The target was FliT, a small helical chaperone of flagellar assembly in Enterobacterales. Its site was a long, largely hydrophobic surface spanning several helices and bordered by charged side chains.

Target sequence: MGNVQSEDYEDVYKLNLSLLEMAKEGKWDEFIELAEVYIITLHDIIENQPAEMMQDEKKNLSVMLSSLLENEDEITKTLKSRLDVLRKDMSSLQHGKKCSKAYSSQYTSAFH

The starting design was a 64-residue minibinder with two helices: MEEKFKKARRILKEIKETYKKMPPTPEGIYDLVSLMLEFWETLKEIFKDVEYYLVGDYLEEHSN

Co-folded model of the target and the binder:
Amino acid sequence: MGNVQSEDYEDVYKLNLSLLEMAKEGKWDEFIELAEVYIITLHDIIENQPAEMMQDEKKNLSVMLSSLLENEDEITKTLKSRLDVLRKDMSSLQHGKKCSKAYSSQYTSAFH
Amino acid sequence: MEEKFKKARRILKEIKETYKKMPPTPEGIYDLVSLMLEFWETLKEIFKDVEYYLVGDYLEEHSN
């Protein structure tokens, strides 16, 4: 009763975790499809936001948004760490070491 | 907030184009992961806007 807003953003949170998992597994076609749905879904939720919310609804939404922002921070921190690893891999290739069979499954996912 | 949604959609389009042309090399996946970082940073900005516009008054009144 009255917590539809929090459940909408809880669904957004679950979608966000699914997207991260798809990137980790290198499922880029699935990632792209779900990300398109995610953006449309989030936009619709915000566009259909009621003009007025009760104080308990605002409290619940605030808690959910805090969880979303915390999750976003963890995701971006992980992605930055992955970029550092990739930067080191590229530097190793530039030092004249010939990497046999340059393409491998480790370069098809967001995480090694 | 509409500007940030436009940005998120543009980044997703770039992810799609990058993936289609990407060689399976560190350089290719680096570009893709960089775009994913931009995508998630844009989502974070959207969530901050939602927080401000929808519960900003609540948070200001109930901040400890």

All structures and all shifts in binding described here came from computation, and none was checked by experiment.

## Mutant 1: I29E and V50A

With I29E and V50A, both in the binder's second helix, predicted binding was stronger. Ile29 had rested against target Leu86. Glu29 kept that contact, packed and hydrogen-bonded with target Trp28, and formed a salt bridge to target Arg82. The smaller Ala50 held target Leu65 but let go of target Ile46, while binder Phe47 also reached that leucine. Either charge pairing or reduced crowding could have helped. This mutant became the current lead.

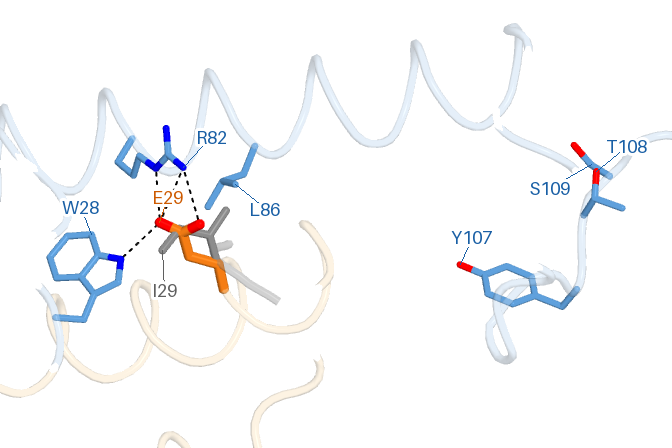
I29E near target Trp28, Arg82 and Leu86, with the old side chain gray, the new one orange and target residues blue. These views use one predicted model apiece and draw its polar contacts as dashes; some don't hold up in repeat predictions, and the text doesn't count them.

## Mutant 2: A50S

A50S was predicted to be harmless. Serine met target Leu65 as alanine had, suggesting that a small polar group also fit here. Like every mutant that only tied, it was not carried forward.

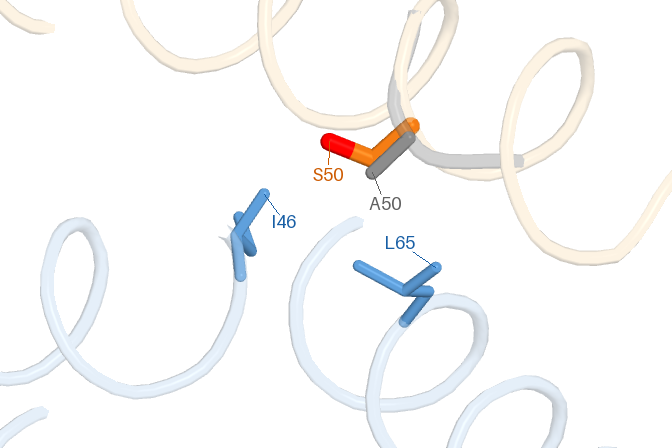
A50S beside target Ile46 and Leu65.

## Mutant 3: P24Q

P24Q left predicted affinity about the same. Neither proline nor glutamine made a lasting target contact from this loop between the binder's helices.

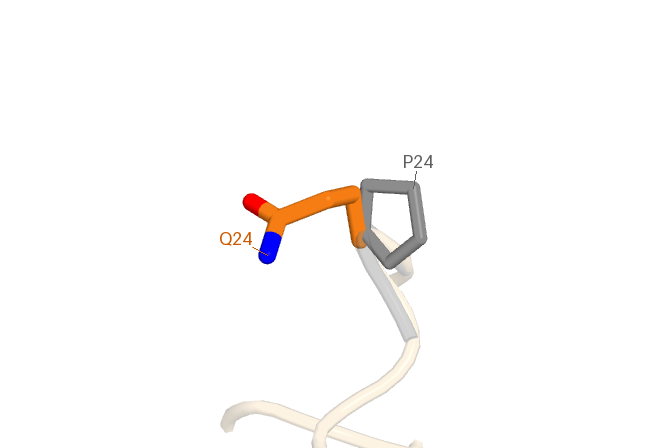
P24Q, with no target residue near enough to draw.

## Mutant 4: L54M and L59I

The pair L54M and L59I ranked level with the current lead. Leu54 had touched target Leu61, and the longer methionine extended to target Ile46 and Gln49 as well, without evident benefit. In the binder's tail, residue 59 only grazed target Ser62 in either form.

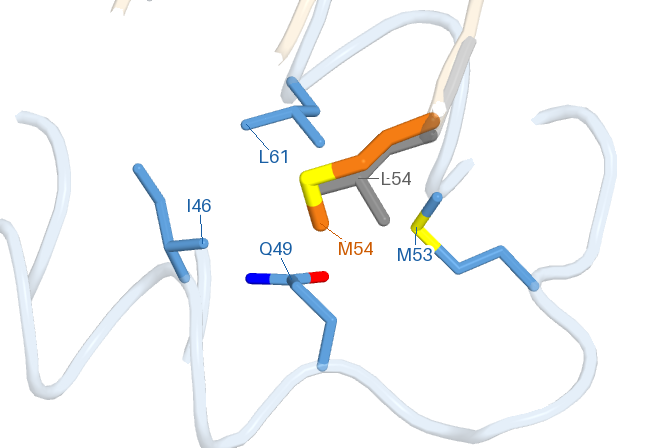
L54M among target Ile46, Gln49, Met53 and Leu61.

## Mutant 5: E2G and A8L

Predicted binding held steady under E2G and A8L, both in the first helix. Glycine gave up the hydrogen bond from Glu2 to target His43, while Leu8 settled against target Ile39, which alanine had hardly reached. The effects may have cancelled, or both may have been small.

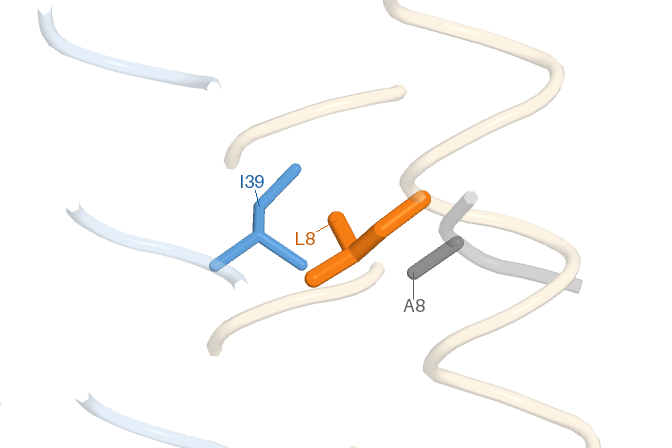
A8L next to target Ile39.

## Mutant 6: E2K and L32F

Combining E2K with L32F made no appreciable difference to predicted affinity. Lys2 lost the hydrogen bond to target His43 and merely brushed target Glu47, despite their opposite charges. Phe32 lay against target Trp28 as leucine had, so the aromatic ring found no new partner.

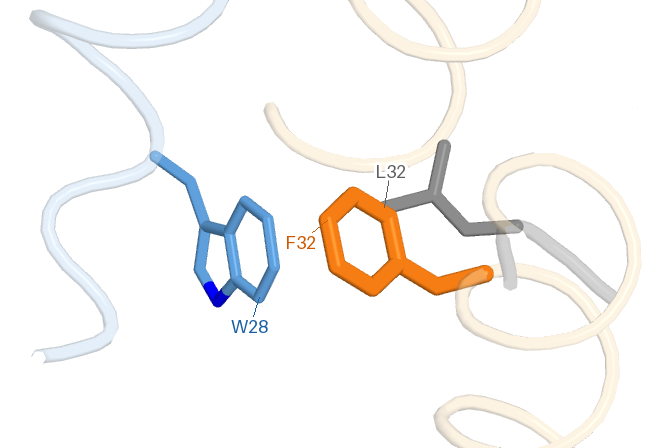
L32F beside target Trp28.

## Mutant 7: E29M and F39Y

E29M and F39Y together were predicted to be harmless. Met29 kept the packing with target Trp28 and Leu86 but lacked glutamate's hydrogen bond and salt bridge. Tyr39 retained phenylalanine's contacts with target Ala35 and Ile39 and added a hydrogen bond to that alanine's backbone. Either this bond compensated, or the polar contacts of Glu29 were not essential.

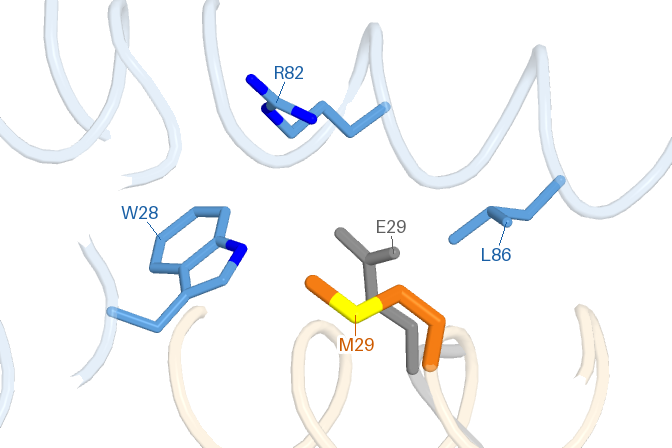
E29M near target Trp28, Arg82 and Leu86.

## Mutant 8: R9L and A50V

The mutant carrying R9L and A50V ranked lower and was set aside. In the first helix, Leu9 traded arginine's hydrogen bond to target His43 for contact with target Ile39. Val50 regained target Ile46, and the salt bridge from binder Asp57 to target Lys58 disappeared. A preference for a small residue at position 50 would fit mutants 1 and 2 as well, but losing Arg9 could also explain the drop.

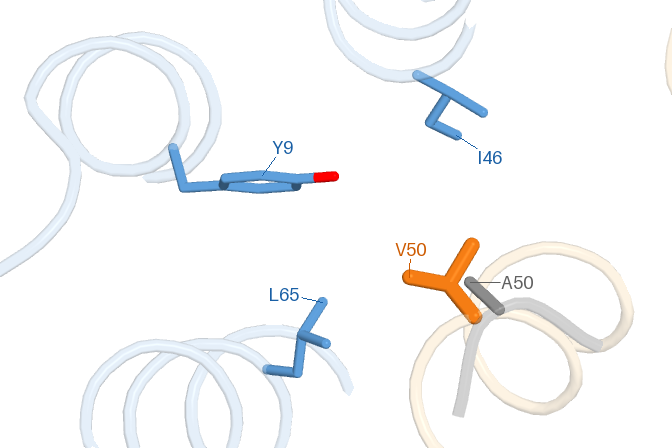
A50V among target Tyr9, Ile46 and Leu65.

## Mutant 9: F5Y

After F5Y, predicted binding was essentially unchanged. Phe5 had spread across target Ile39, Leu42, His43 and Ile46, whereas the more polar tyrosine kept only target Ile39 and His43. The contacts did not explain why this loss was tolerated.

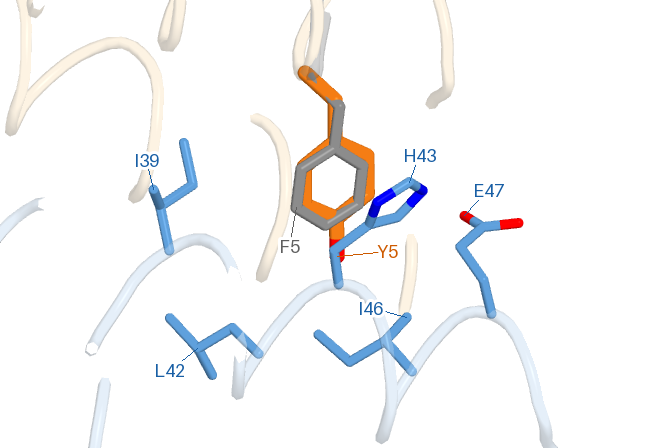
F5Y facing target Ile39, Leu42, His43 and Ile46.

## Mutant 10: Y19H and H62N

Y19H with H62N tied the current lead. The smaller His19 lost tyrosine's contact with target Trp28, stayed against target Asp29 and Ile32, and hydrogen-bonded to the aspartate, plausibly an even exchange. In the tail, His62 had skimmed target Gln55, and Asn62 had no regular partner.

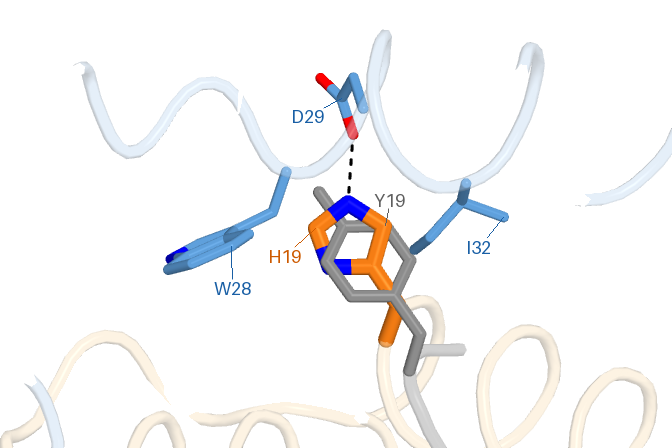
Y19H near target Trp28, Asp29 and Ile32.

## Mutant 11: K48Y and Y58Q

Predicted affinity stayed near that of the current lead with K48Y and Y58Q. Tyr48 leaned on target Leu69, which lysine had scarcely met. Gln58 abandoned the tail tyrosine's contacts with target Gln55, Lys58, Lys59 and Ser62. Those contacts may have mattered little, or the new packing may have offset their loss.

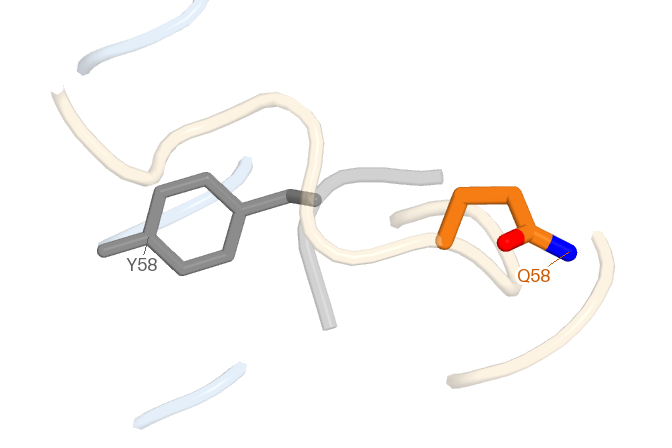
Y58Q, with the old binder superimposed on the new pose and no target residue near enough to draw.

## Mutant 12: T25W and S34I

T25W plus S34I was predicted to be harmful, and the current lead stood. Unlike threonine, Trp25 reached from the loop to target Leu86 and Asp89, and Ile34 firmed up serine's marginal contact with target Leu83. However, binder Glu29 lost its hydrogen bond to target Trp28, binder Val33 left target Arg82, and binder Met36 left target Ile32. The added bulk may have disturbed the fit, although each of these losses also occurred in a harmless mutant.

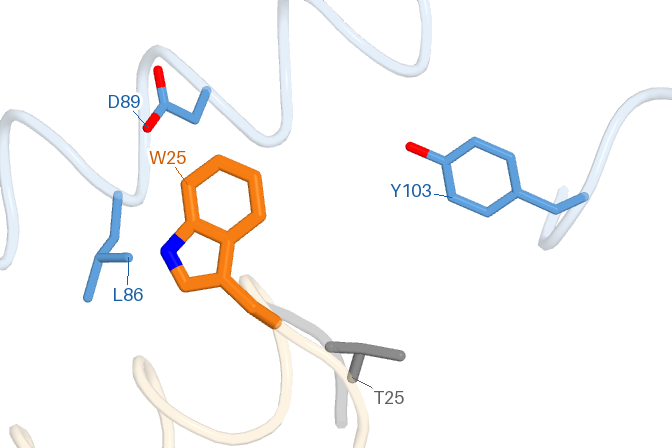
T25W beside target Leu86, Asp89 and Tyr103.

## Mutant 13: S34M

On its own, S34M ranked alongside the current lead. Methionine lay against target Leu83, which serine had only grazed, and binder Val33 again parted from target Arg82. A larger residue was thus tolerated here, pointing to Trp25 or isoleucine's branched shape as the possible trouble in mutant 12.

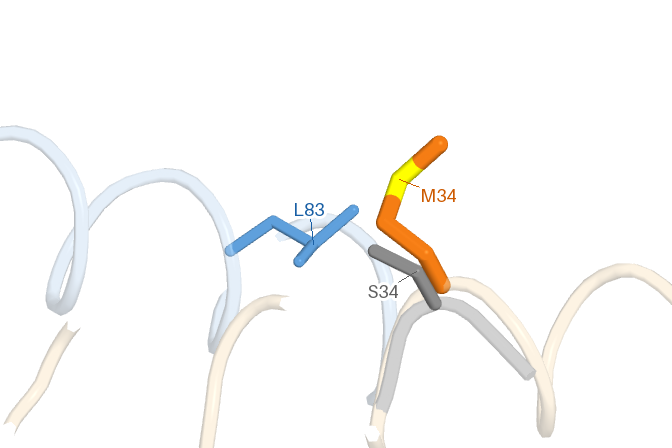
S34M next to target Leu83.

## Mutant 14: L32M and H62R

The swaps L32M and H62R were predicted to be neutral. Met32 touched target Trp28, as leucine and phenylalanine had, suggesting a position open to various hydrophobic shapes. Arg62 lost histidine's faint contact with target Gln55.

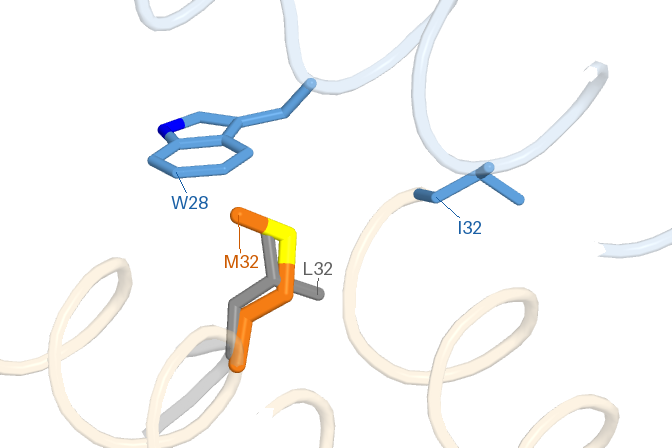
L32M near target Trp28 and Ile32.

## Mutant 15: F39L

Predicted affinity increased with F39L. Phe39 had covered target Ala35 and Ile39 from the middle of the second helix, and leucine kept only the latter. Binder Trp40 picked up target Ala35 while leaving target Leu79, and binder Phe5 and Leu12 also shed contacts. The single swap earned the credit, perhaps because a smaller side chain let the helices seat more comfortably. F39L joined I29E and V50A in the current lead.

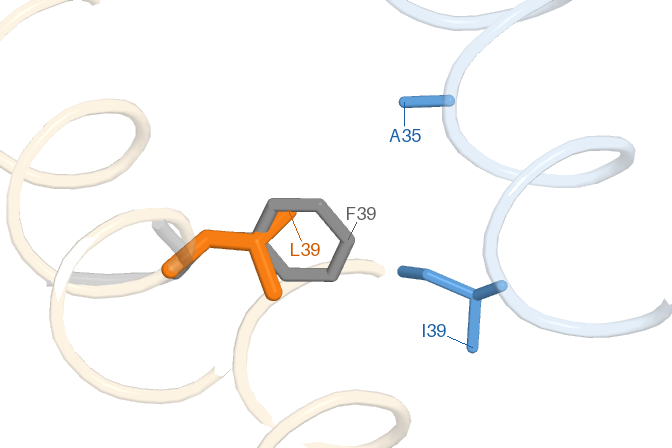
F39L facing target Ala35 and Ile39.

## Mutant 16: L12Y and E29K

L12Y and E29K gave weaker predicted binding and were dropped. Leu12 had touched only target Glu36. Tyr12 added target Ile32, Ala35 and Ile39, with a hydrogen bond to the backbone of the first, but binder Lys16 lost its salt bridge to target Glu36. Lys29 kept target Leu86 while losing target Trp28 and Arg82. A positive charge near that arginine was a plausible cause, though the tyrosine could have contributed.

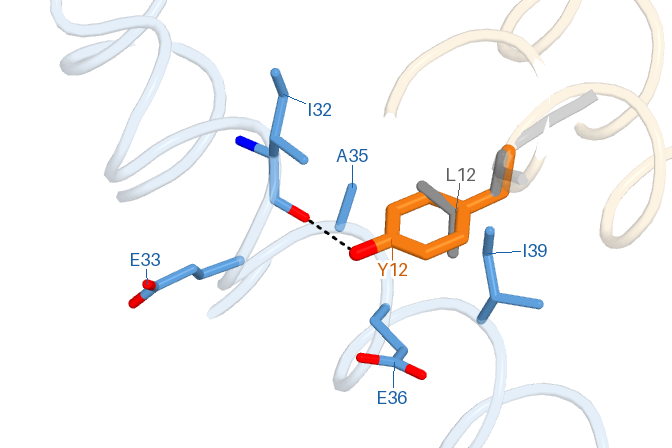
L12Y among target Ile32, Ala35, Glu36 and Ile39.

## Mutant 17: F47I and D57Y

The mutant with F47I and D57Y ranked higher and became the current lead. Ile47 gave up phenylalanine's contact with target Leu42 but kept target Leu65, Leu68, Leu69 and Glu72. Nearby, binder Lys44 gained packing with target Leu69 and a backbone hydrogen bond to target Glu72. Tyr57 lost aspartate's salt bridge to target Lys58 and found no stable partner. The compact isoleucine may have suited this leucine-rich patch better, but neither swap was tested alone.

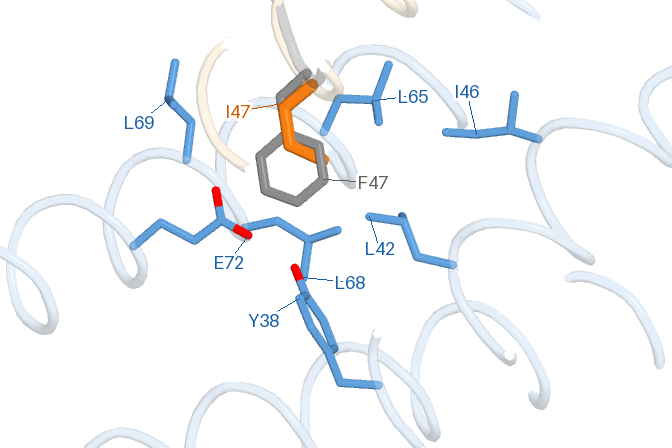
F47I near target Leu42, Leu65, Leu68, Leu69 and Glu72.

## The final design

The best design carried I29E, F39L, F47I, V50A and D57Y. It ranked far higher than the start, and its interface was predicted with confidence.

Final sequence: MEEKFKKARRILKEIKETYKKMPPTPEGEYDLVSLMLELWETLKEIIKDAEYYLVGYYLEEHSN

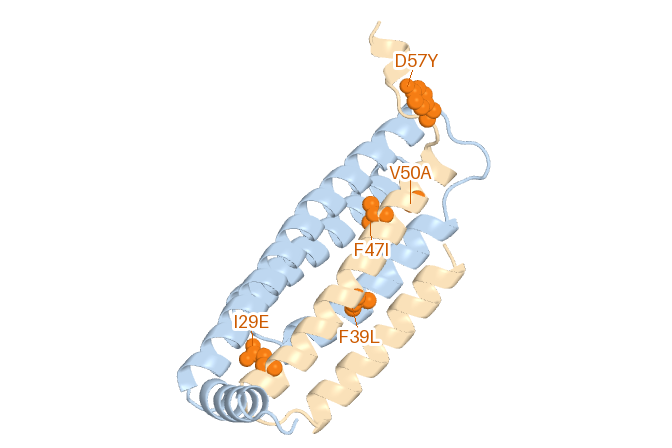
The final complex, with the target pale blue, the binder pale orange and side chains that differ from the start as orange spheres.

## What FliT wants from a binder

The predictions favored a hydrophobic stripe along the binder's second helix. Binder Tyr30, Val33, Met36, Leu37, Trp40 and Leu43, none of them varied, covered a surface including target Trp28, Phe31, Tyr38, Leu79 and Leu83. Around it, binder Arg9 hydrogen-bonded to target His43, and binder Lys16 and Lys44 paired with target Glu36 and Asp73.

Within the stripe, modest size tended to rank higher: leucine at binder position 39 and, on evidence from paired swaps, isoleucine at 47 and alanine at 50, where serine did equally well. Glutamate at 29 complemented target Trp28 and Arg82, although methionine was tolerated alongside F39Y. Binder position 32 accepted several hydrophobic side chains, and positions 24 and 62 appeared permissive.

The predictions disfavored lysine at 29 with tyrosine at 12, valine at 50 with the loss of Arg9, and tryptophan at 25 with isoleucine at 34. Extra contacts alone were a poor guide, since larger side chains often touched more of FliT without strengthening predicted binding.